A minibinder against a stage 0 sporulation protein A homolog

A methionine, greasy and flexible, sits just after a proline at the start of one helix of the target, the stage 0 sporulation protein A homolog from Eubacteriales. The site around it takes in the preceding loop and a second helix that carries both acidic and hydrophobic side chains. The binder was a helical minibinder of 64 residues. All structures here were predicted, and every change in binding was judged by a computational model, with nothing measured.

Target sequence, possibly a single domain of the protein: MKNQIVIVEDDKEIREGVEIYLRSQGYTVFQAENGKEGLAIIEREKIDLAIVDIMMPGMDGITMTMRLREKYEFPVIMLSAKSEEVDKVMGLNIGADDYVTKPFTPMELMARVNSQLRRYNRFQEALNKKRRKGKILYDRRAGGQ

Starting binder: ERRERFIRVLEFFAKIFRENPEAVRKVLEEGGKPEFYEKYFSPEKAKKLISAEKEFAELMKESQ

A model of the two together, with the target as the first chain:
């Protein structure tokens, strides 16, 4: 199964470079230049991970992440130009799963993406098992006297 | 051109990660620092990794 990733970044070179790297690893990748486009993609496509720049014109990455967390639980990796931005965003507790400072290495980004997707896929599998166990438990209660 | 340079660098990293997943994991456990490349990779691969990282960082700066 091929995981689907969205990169939300207003800098064209960074956005295209990240897409090329992730596609070379077998991922399906969508691009967005701002938070509004990113949310539209997330509503339209089955997204398994988002890479979101904190500072973008229009809807920034903080606002986008807060909005998507109203409906979605897939991992979000935030990109930051400064470590000071990371500290502030972490204090807001917006639901991001990881933070990466620019410039970053492809090795670091890849490992964080893989790690987050591995955890997310296991979490989804665990939830499916709990729902099945809940159904079985309900059936037994309905049969009891 | 700049786009083609991005592609070549990223394809090199993709190859390294695919061929050496445990070495990559160990380097990241040490904080992802270049000083650990020679511990987990051959000297030749370590030199190429350091060079590719510098190239990638320059390409990111050139876009700004």
């Amino acid at each position: 199964m091929k995981n689907q990733i969205v990169i939300v970044e207003d800098d064209k070179e960074i956005r295209e470079g990240v897409e090329i790297y992730l596609r070379s690893q077998g991922y399906t990748v969508f691009q967005a230049e701002n938070g509004k486009e990113g949310l539209a993609i997330i509503e339209r496509e089955k997204i398994d991970l988002a890479i979101v720049d904190i500072m973008m014109p229009g809807m920034d990455g903080i606002t986008m992440t807060m909005r998507l967390r109203e409906k979605y639980e897939f991992p979000v990796i935030m990109l930051s130009a400064k470590s000071e931005e990371v500290d502030k965003v972490m204090g807001l507790n917006i639901g991001a799963d990881d933070y990466v400072t620019k410039p970053f290495t492809p090795m670091e980004l890849m490992a964080r993406v893989n790690s987050q997707l591995r955890r997310y896929n296991r979490f989804q599998e665990a939830l499916n098992k709990k729902r099945r166990k809940g159904k079985i438990l309900y059936d037994r209660r309905a049969g009891g006297q | 051109e700049r786009r083609e340079r991005f592609i070549r660098v990223l394809e090199f990293f993709a190859k390294i990660f695919r061929e050496n997943p445990e070495a990559v994991r160990k380097v990241l456990e040490e904080g992802g620092k270049p000083e650990f490349y020679e511990k987990y990779f051959s000297p030749e691969k370590a030199k190429k990794l350091i060079s590719a990282e510098k190239e990638f960082a320059e390409l990111m700066k050139e876009s700004q």

Each round made one substitution in the baseline, the best design up to that point. The starting binder could not be placed on the target with confidence, so its residues had no reliable contacts to compare against.

Round 1 changed Ala57 to Ile in the binder's fourth helix, and predicted binding was about the same. The isoleucine lay against the target's Pro103 and Thr105. A branched hydrocarbon is a reasonable partner for a proline ring, but the contact brought no advantage, and the baseline kept alanine.

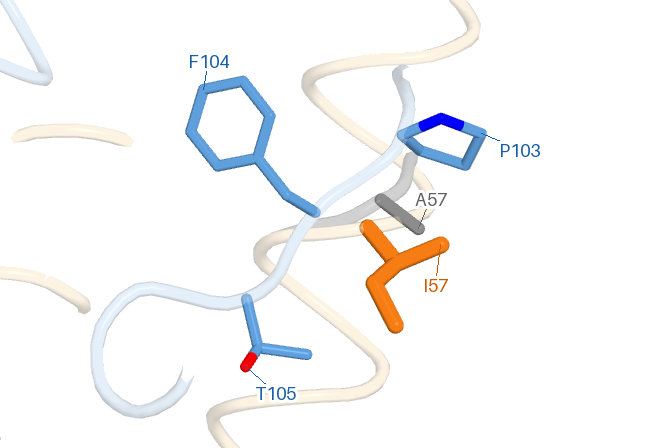
Ala57 to Ile near the target's Pro103, Phe104 and Thr105, with the old side chain in gray, the new one in orange and target residues in blue. Here and below, any dashes link polar atoms that lie close in one sampled model; some don't hold up in repeat predictions, and the text doesn't count them.

In round 2, Ser63 to Arg, in the binder's tail, was predicted to be harmless. The arginine formed salt bridges with the target's Glu9, Asp10 and Asp11, but also came close to the target's positively charged Lys102. That repulsion may have offset the attraction. The substitution was not kept.

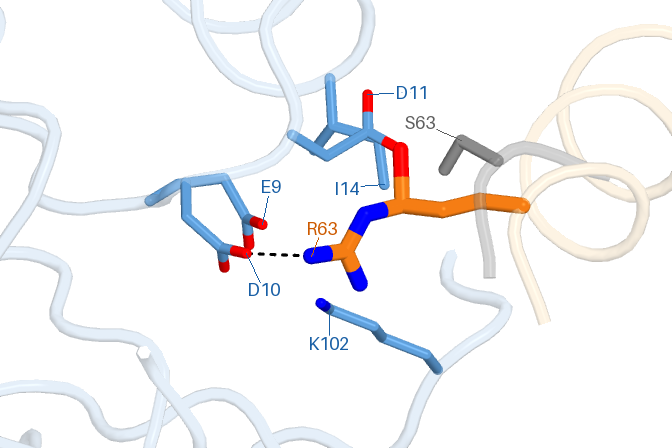
Ser63 to Arg, with the old binder laid onto the new pose, beside the target's Glu9, Asp10, Asp11, Ile14 and Lys102.

Round 3 tried Arg3 to Lys in the binder's first helix, with a neutral predicted effect. The swap preserved the positive charge, but the binder's placement stayed uncertain, leaving no contacts to interpret. Arginine remained.

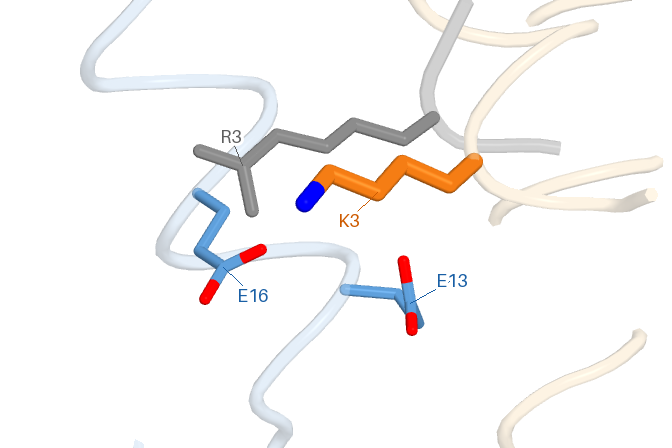
Arg3 to Lys with the target's Glu13 and Glu16.

Phe17 to Lys, further along that helix, scored level with the baseline in round 4 and was set aside. Neither version had a dependable pose, so the tie said little about whether this position preferred a ring or a charge.

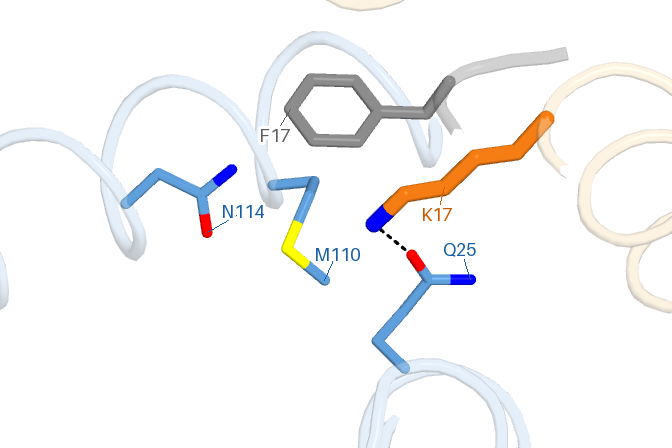
Phe17 to Lys with the target's Gln25, Met110 and Asn114.

Round 5 changed Arg25 to Gln in the binder's second helix and left predicted binding essentially unchanged. The glutamine only grazed the target's Asn114 and Arg118, probably too lightly to matter. The starting design was still the baseline.

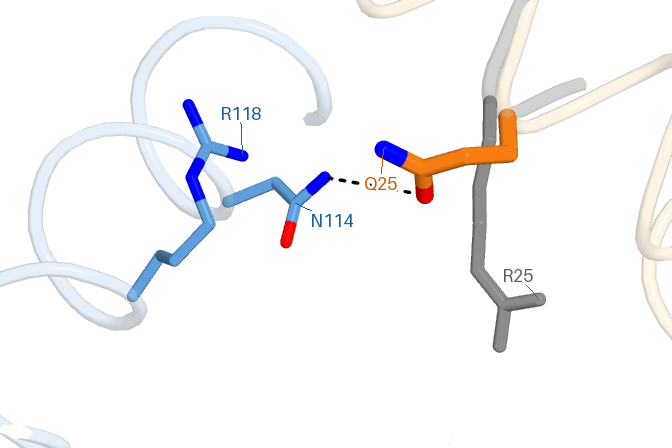
Arg25 to Gln, with the old binder laid onto the new pose, near the target's Asn114 and Arg118.

Met60 to Gln, in the binder's fourth helix, was predicted to boost binding in round 6. Where the methionine had no settled position, the glutamine rested against the target's Ile14, Pro103 and Phe104 and made a hydrogen bond to the backbone of Phe104. Glutamine has a similar reach to methionine but ends in an amide, which can pair with the backbone of an exposed loop. Such a bond depends on direction and plausibly helped fix the binder in one orientation. This design became the baseline.

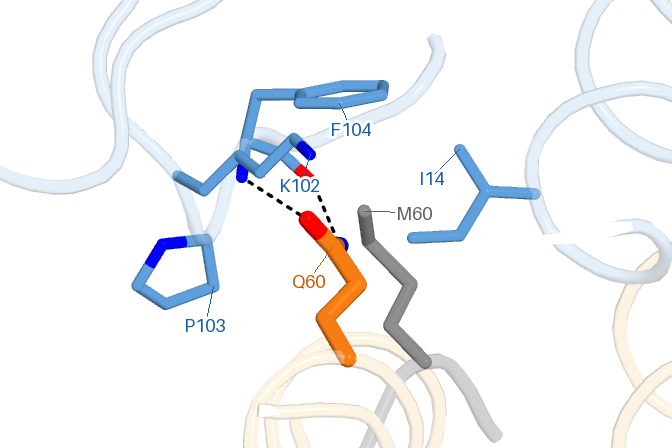
Met60 to Gln beside the target's Ile14, Lys102, Pro103 and Phe104.

Round 7 made Ala14 to Val in the binder's first helix, and the predicted effect was negligible. Both side chains merely brushed the target's Ile20, so the added bulk found little to cover. The binder's Arg2 also traded its salt bridge with the target's Glu13 for simple packing. Alanine stayed.

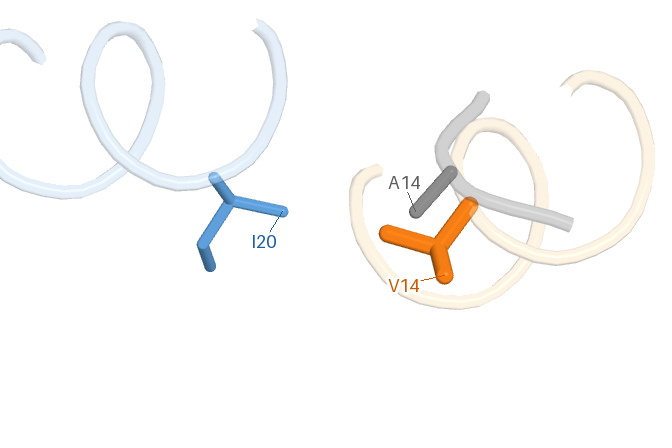
Ala14 to Val near the target's Ile20.

In round 8, Leu49 to Phe in the binder's fourth helix scored about even with the baseline. Leucine had only just reached the target's Met107, whereas the ring settled against it. The binder's Val27 also gained contact with Met107, but its Phe41 lost it. The methionine seemed to have exchanged partners for no net benefit, and leucine was retained.

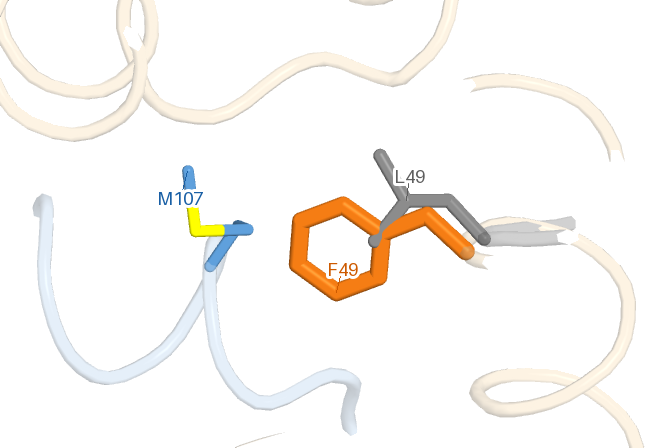
Leu49 to Phe next to the target's Met107.

Round 9 changed Phe13 to Met in the binder's first helix, and predicted binding was weaker. The phenylalanine had touched the target's Tyr21 and Pro106, while methionine reached only Pro106. The binder's Leu10 also came away from the target's Ile20 and Tyr21, and its Arg2 lost a salt bridge to the target's Asp11. New contacts elsewhere did not compensate. A rigid ring probably filled this hydrophobic area and supported its neighbors better than a flexible chain, and Phe13 stayed.

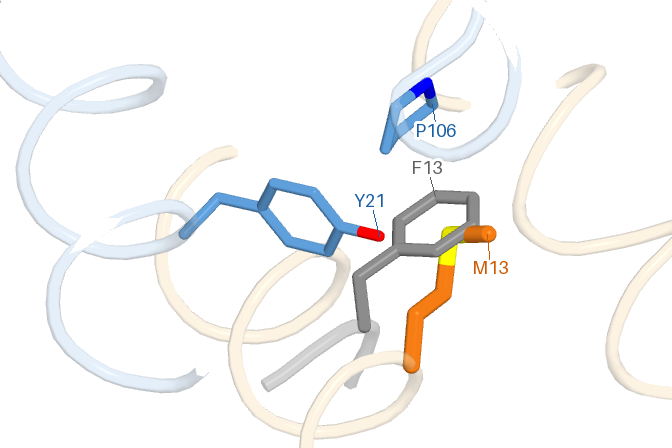
Phe13 to Met with the target's Tyr21 and Pro106.

Gly32 to Phe, in the loop after the binder's second helix, was predicted to be harmful in round 10. Glycine had skimmed the target's Thr105, Met107, Glu108 and Ala111. The ring packed on Met107 alone, and contacts shifted elsewhere, with the binder's Leu28 leaving the target's Met110 and its Phe13 leaving the target's Tyr21. The loop may have needed glycine's flexibility or small size to lie so close to the target. The substitution was dropped.

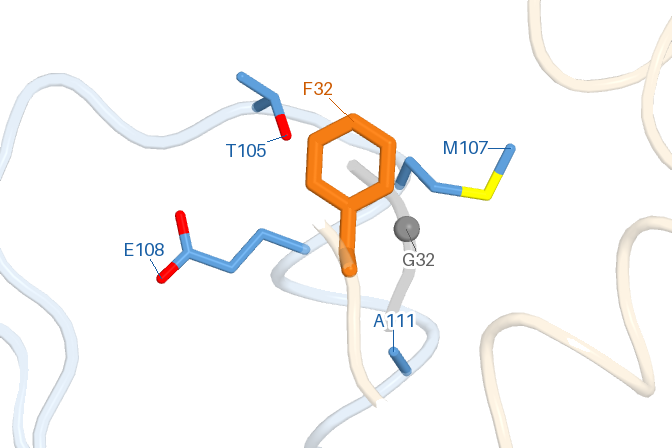
Gly32 to Phe near the target's Thr105, Met107, Glu108 and Ala111.

Round 11 tested Arg3 to Phe, which scored below the baseline. The arginine had formed salt bridges with the target's Glu13 and Glu16, despite lying near the target's Lys12. With phenylalanine, the pose was no longer reliable. An uncharged ring cannot pair with these acids, which probably explained the loss. Lysine had kept the charge and cost nothing in round 3, though in a binder that had not yet settled. Arginine was kept.

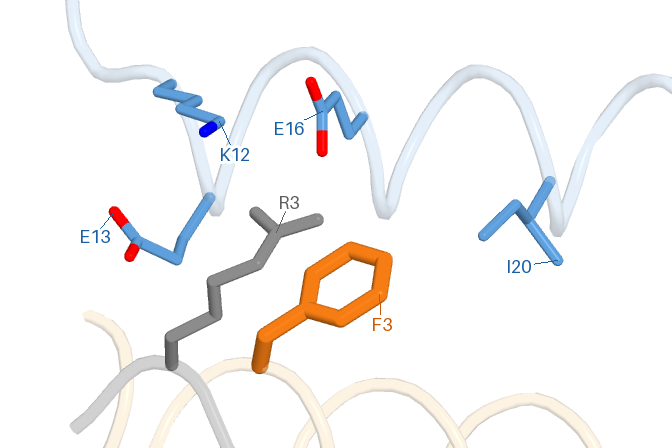
Arg3 to Phe with the target's Lys12, Glu13, Glu16 and Ile20.

In round 12, Glu53 to Ser in the binder's fourth helix had a large positive predicted effect. Both residues packed on the target's Thr105, so the direct contact did not explain the gain. The binder's first helix adjusted, bringing Arg2, Ile7 and Leu10 against the target's Glu13, Ile20 and Pro106 respectively, while Leu10 left Ile20 and the binder's Phe13 left the target's Tyr21. One possibility is that a long, charged side chain was costly to hold against the target's loop, and that the small, neutral serine allowed a better fit. This became the new baseline.

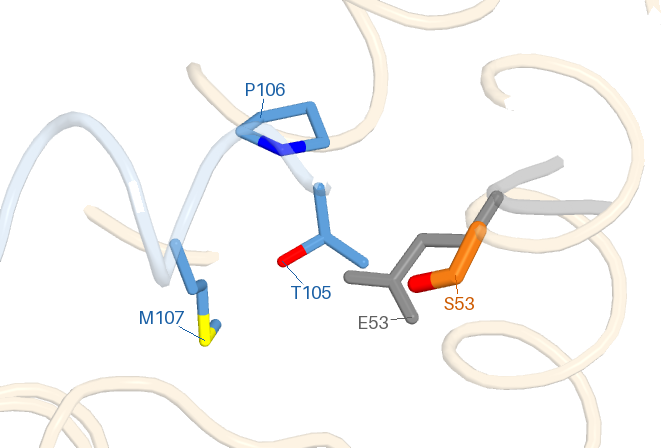
Glu53 to Ser beside the target's Thr105, Pro106 and Met107.

Round 13 returned to Ala57 to Ile, and this time it was predicted to diminish binding. Alanine already touched the target's Pro103, and isoleucine added no new partner, although the binder's Phe13 regained the target's Tyr21. The contacts gave no clear cause. Extra bulk may have been unimportant in the unsettled binder of round 1 but awkward once this helix lay close to the loop. Alanine was retained.

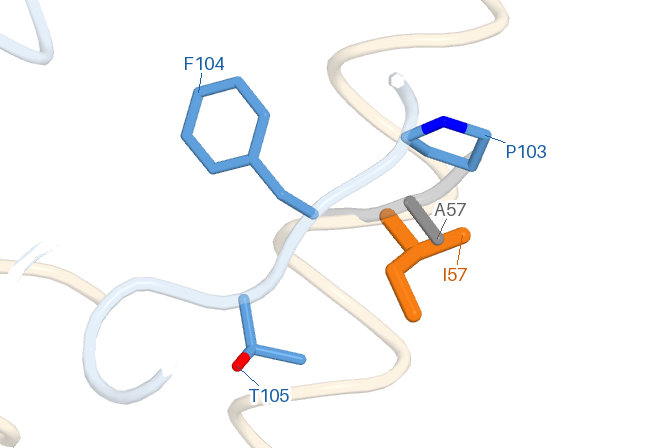
Ala57 to Ile with the target's Pro103, Phe104 and Thr105.

With Leu10 to Met in round 14, predicted binding was much weaker. From the binder's first helix, leucine had touched the target's Gly17, Tyr21 and Pro106, spanning both helices of the site. Methionine held the first two but lost Pro106, and the binder's Arg2 stopped packing on the target's Glu13. A glycine leaves a hollow on a helix surface, and leucine's forked end probably filled the space between that hollow and the proline better than an unbranched chain. Leucine stayed.

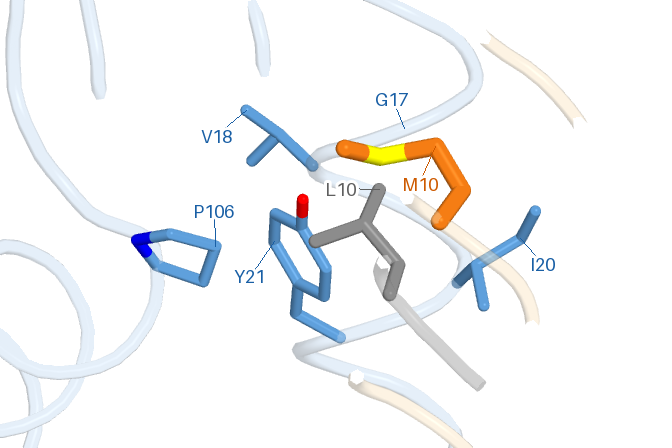
Leu10 to Met among the target's Gly17, Val18, Ile20, Tyr21 and Pro106.

Round 15 changed Phe6 to Ile in the same helix, and this was predicted to be helpful. Both side chains lay on the target's Glu13 and Ile14, and the differences appeared around them. The binder's Phe56 moved from the target's Thr105 to Ile14, and its Phe13 recovered the target's Tyr21. The smaller isoleucine may have made room for Phe56 while keeping its own hydrophobic contact. It was carried into the baseline.

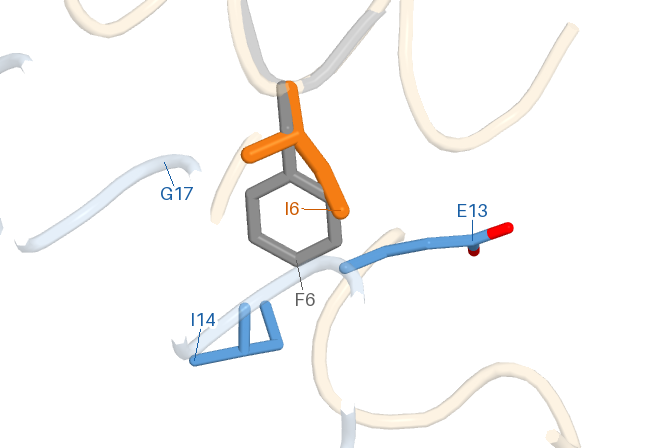
Phe6 to Ile beside the target's Glu13, Ile14 and Gly17.

Phe41 to Leu, in a binder loop, made no real difference to predicted binding in round 16. The ring had touched the target's Met107, whereas leucine had no lasting target contact, and the binder's Pro34 left the target's Thr105. Other binder side chains surrounded Met107, which may have made this contact dispensable. The baseline was unchanged.

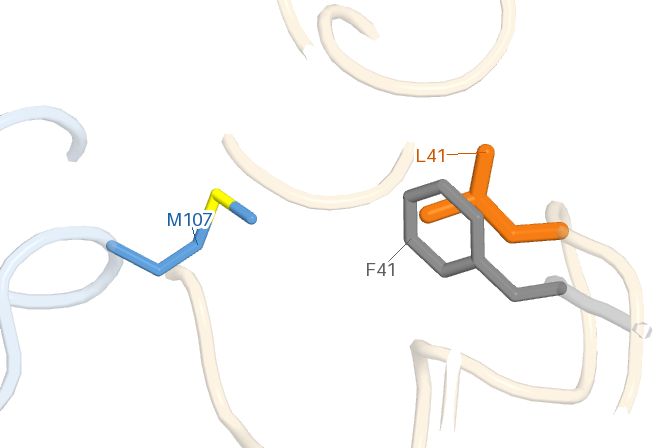
Phe41 to Leu near the target's Met107.

The best design overall came from round 15 and combined Met60 to Gln, Glu53 to Ser and Phe6 to Ile. It scored far above the start and had a confidently predicted interface.

Final binder: ERRERIIRVLEFFAKIFRENPEAVRKVLEEGGKPEFYEKYFSPEKAKKLISASKEFAELQKESQ

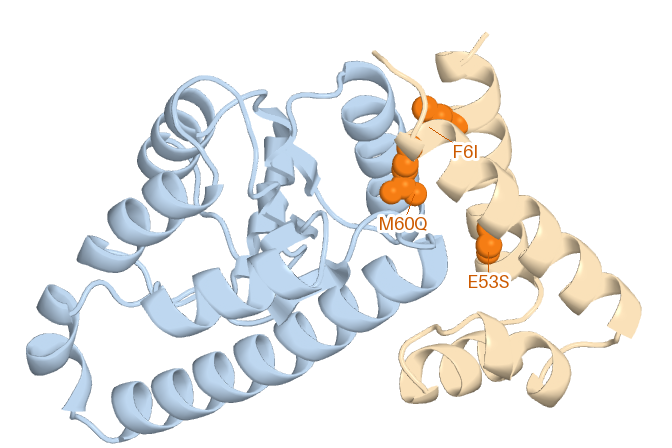
The whole final complex, with the target in pale blue, the binder in pale orange and the side chains that differ from the start as orange spheres.

The predictions favored a hydrophobic face on the binder's first helix, laid across the target's Ile14, Gly17, Tyr21 and Pro106. It did best with isoleucine at binder position 6, leucine at 10 and phenylalanine at 13, and methionine was a poor replacement at the latter two. At the edge, the binder's Arg2 and Arg3 paired with the target's Asp11, Glu13 and Glu16, and an aromatic ring at position 3 was disfavored. The binder's Phe17, Val27, Leu28, Tyr37, Phe41 and Leu49 helped enclose the target's Met107, but more bulk there brought no predicted gain, and a ring in place of the binder's Gly32 was predicted to hurt.

Along the target's loop from Pro103 to Thr105, the predictions favored a glutamine at binder position 60 to hydrogen bond with the backbone of the target's Phe104, with the binder's Phe56 packed alongside. The nearby binder positions did best when small, with serine at 53 and alanine at 57, and a long acidic side chain at 53 or a bulky branched one at 57 was best avoided.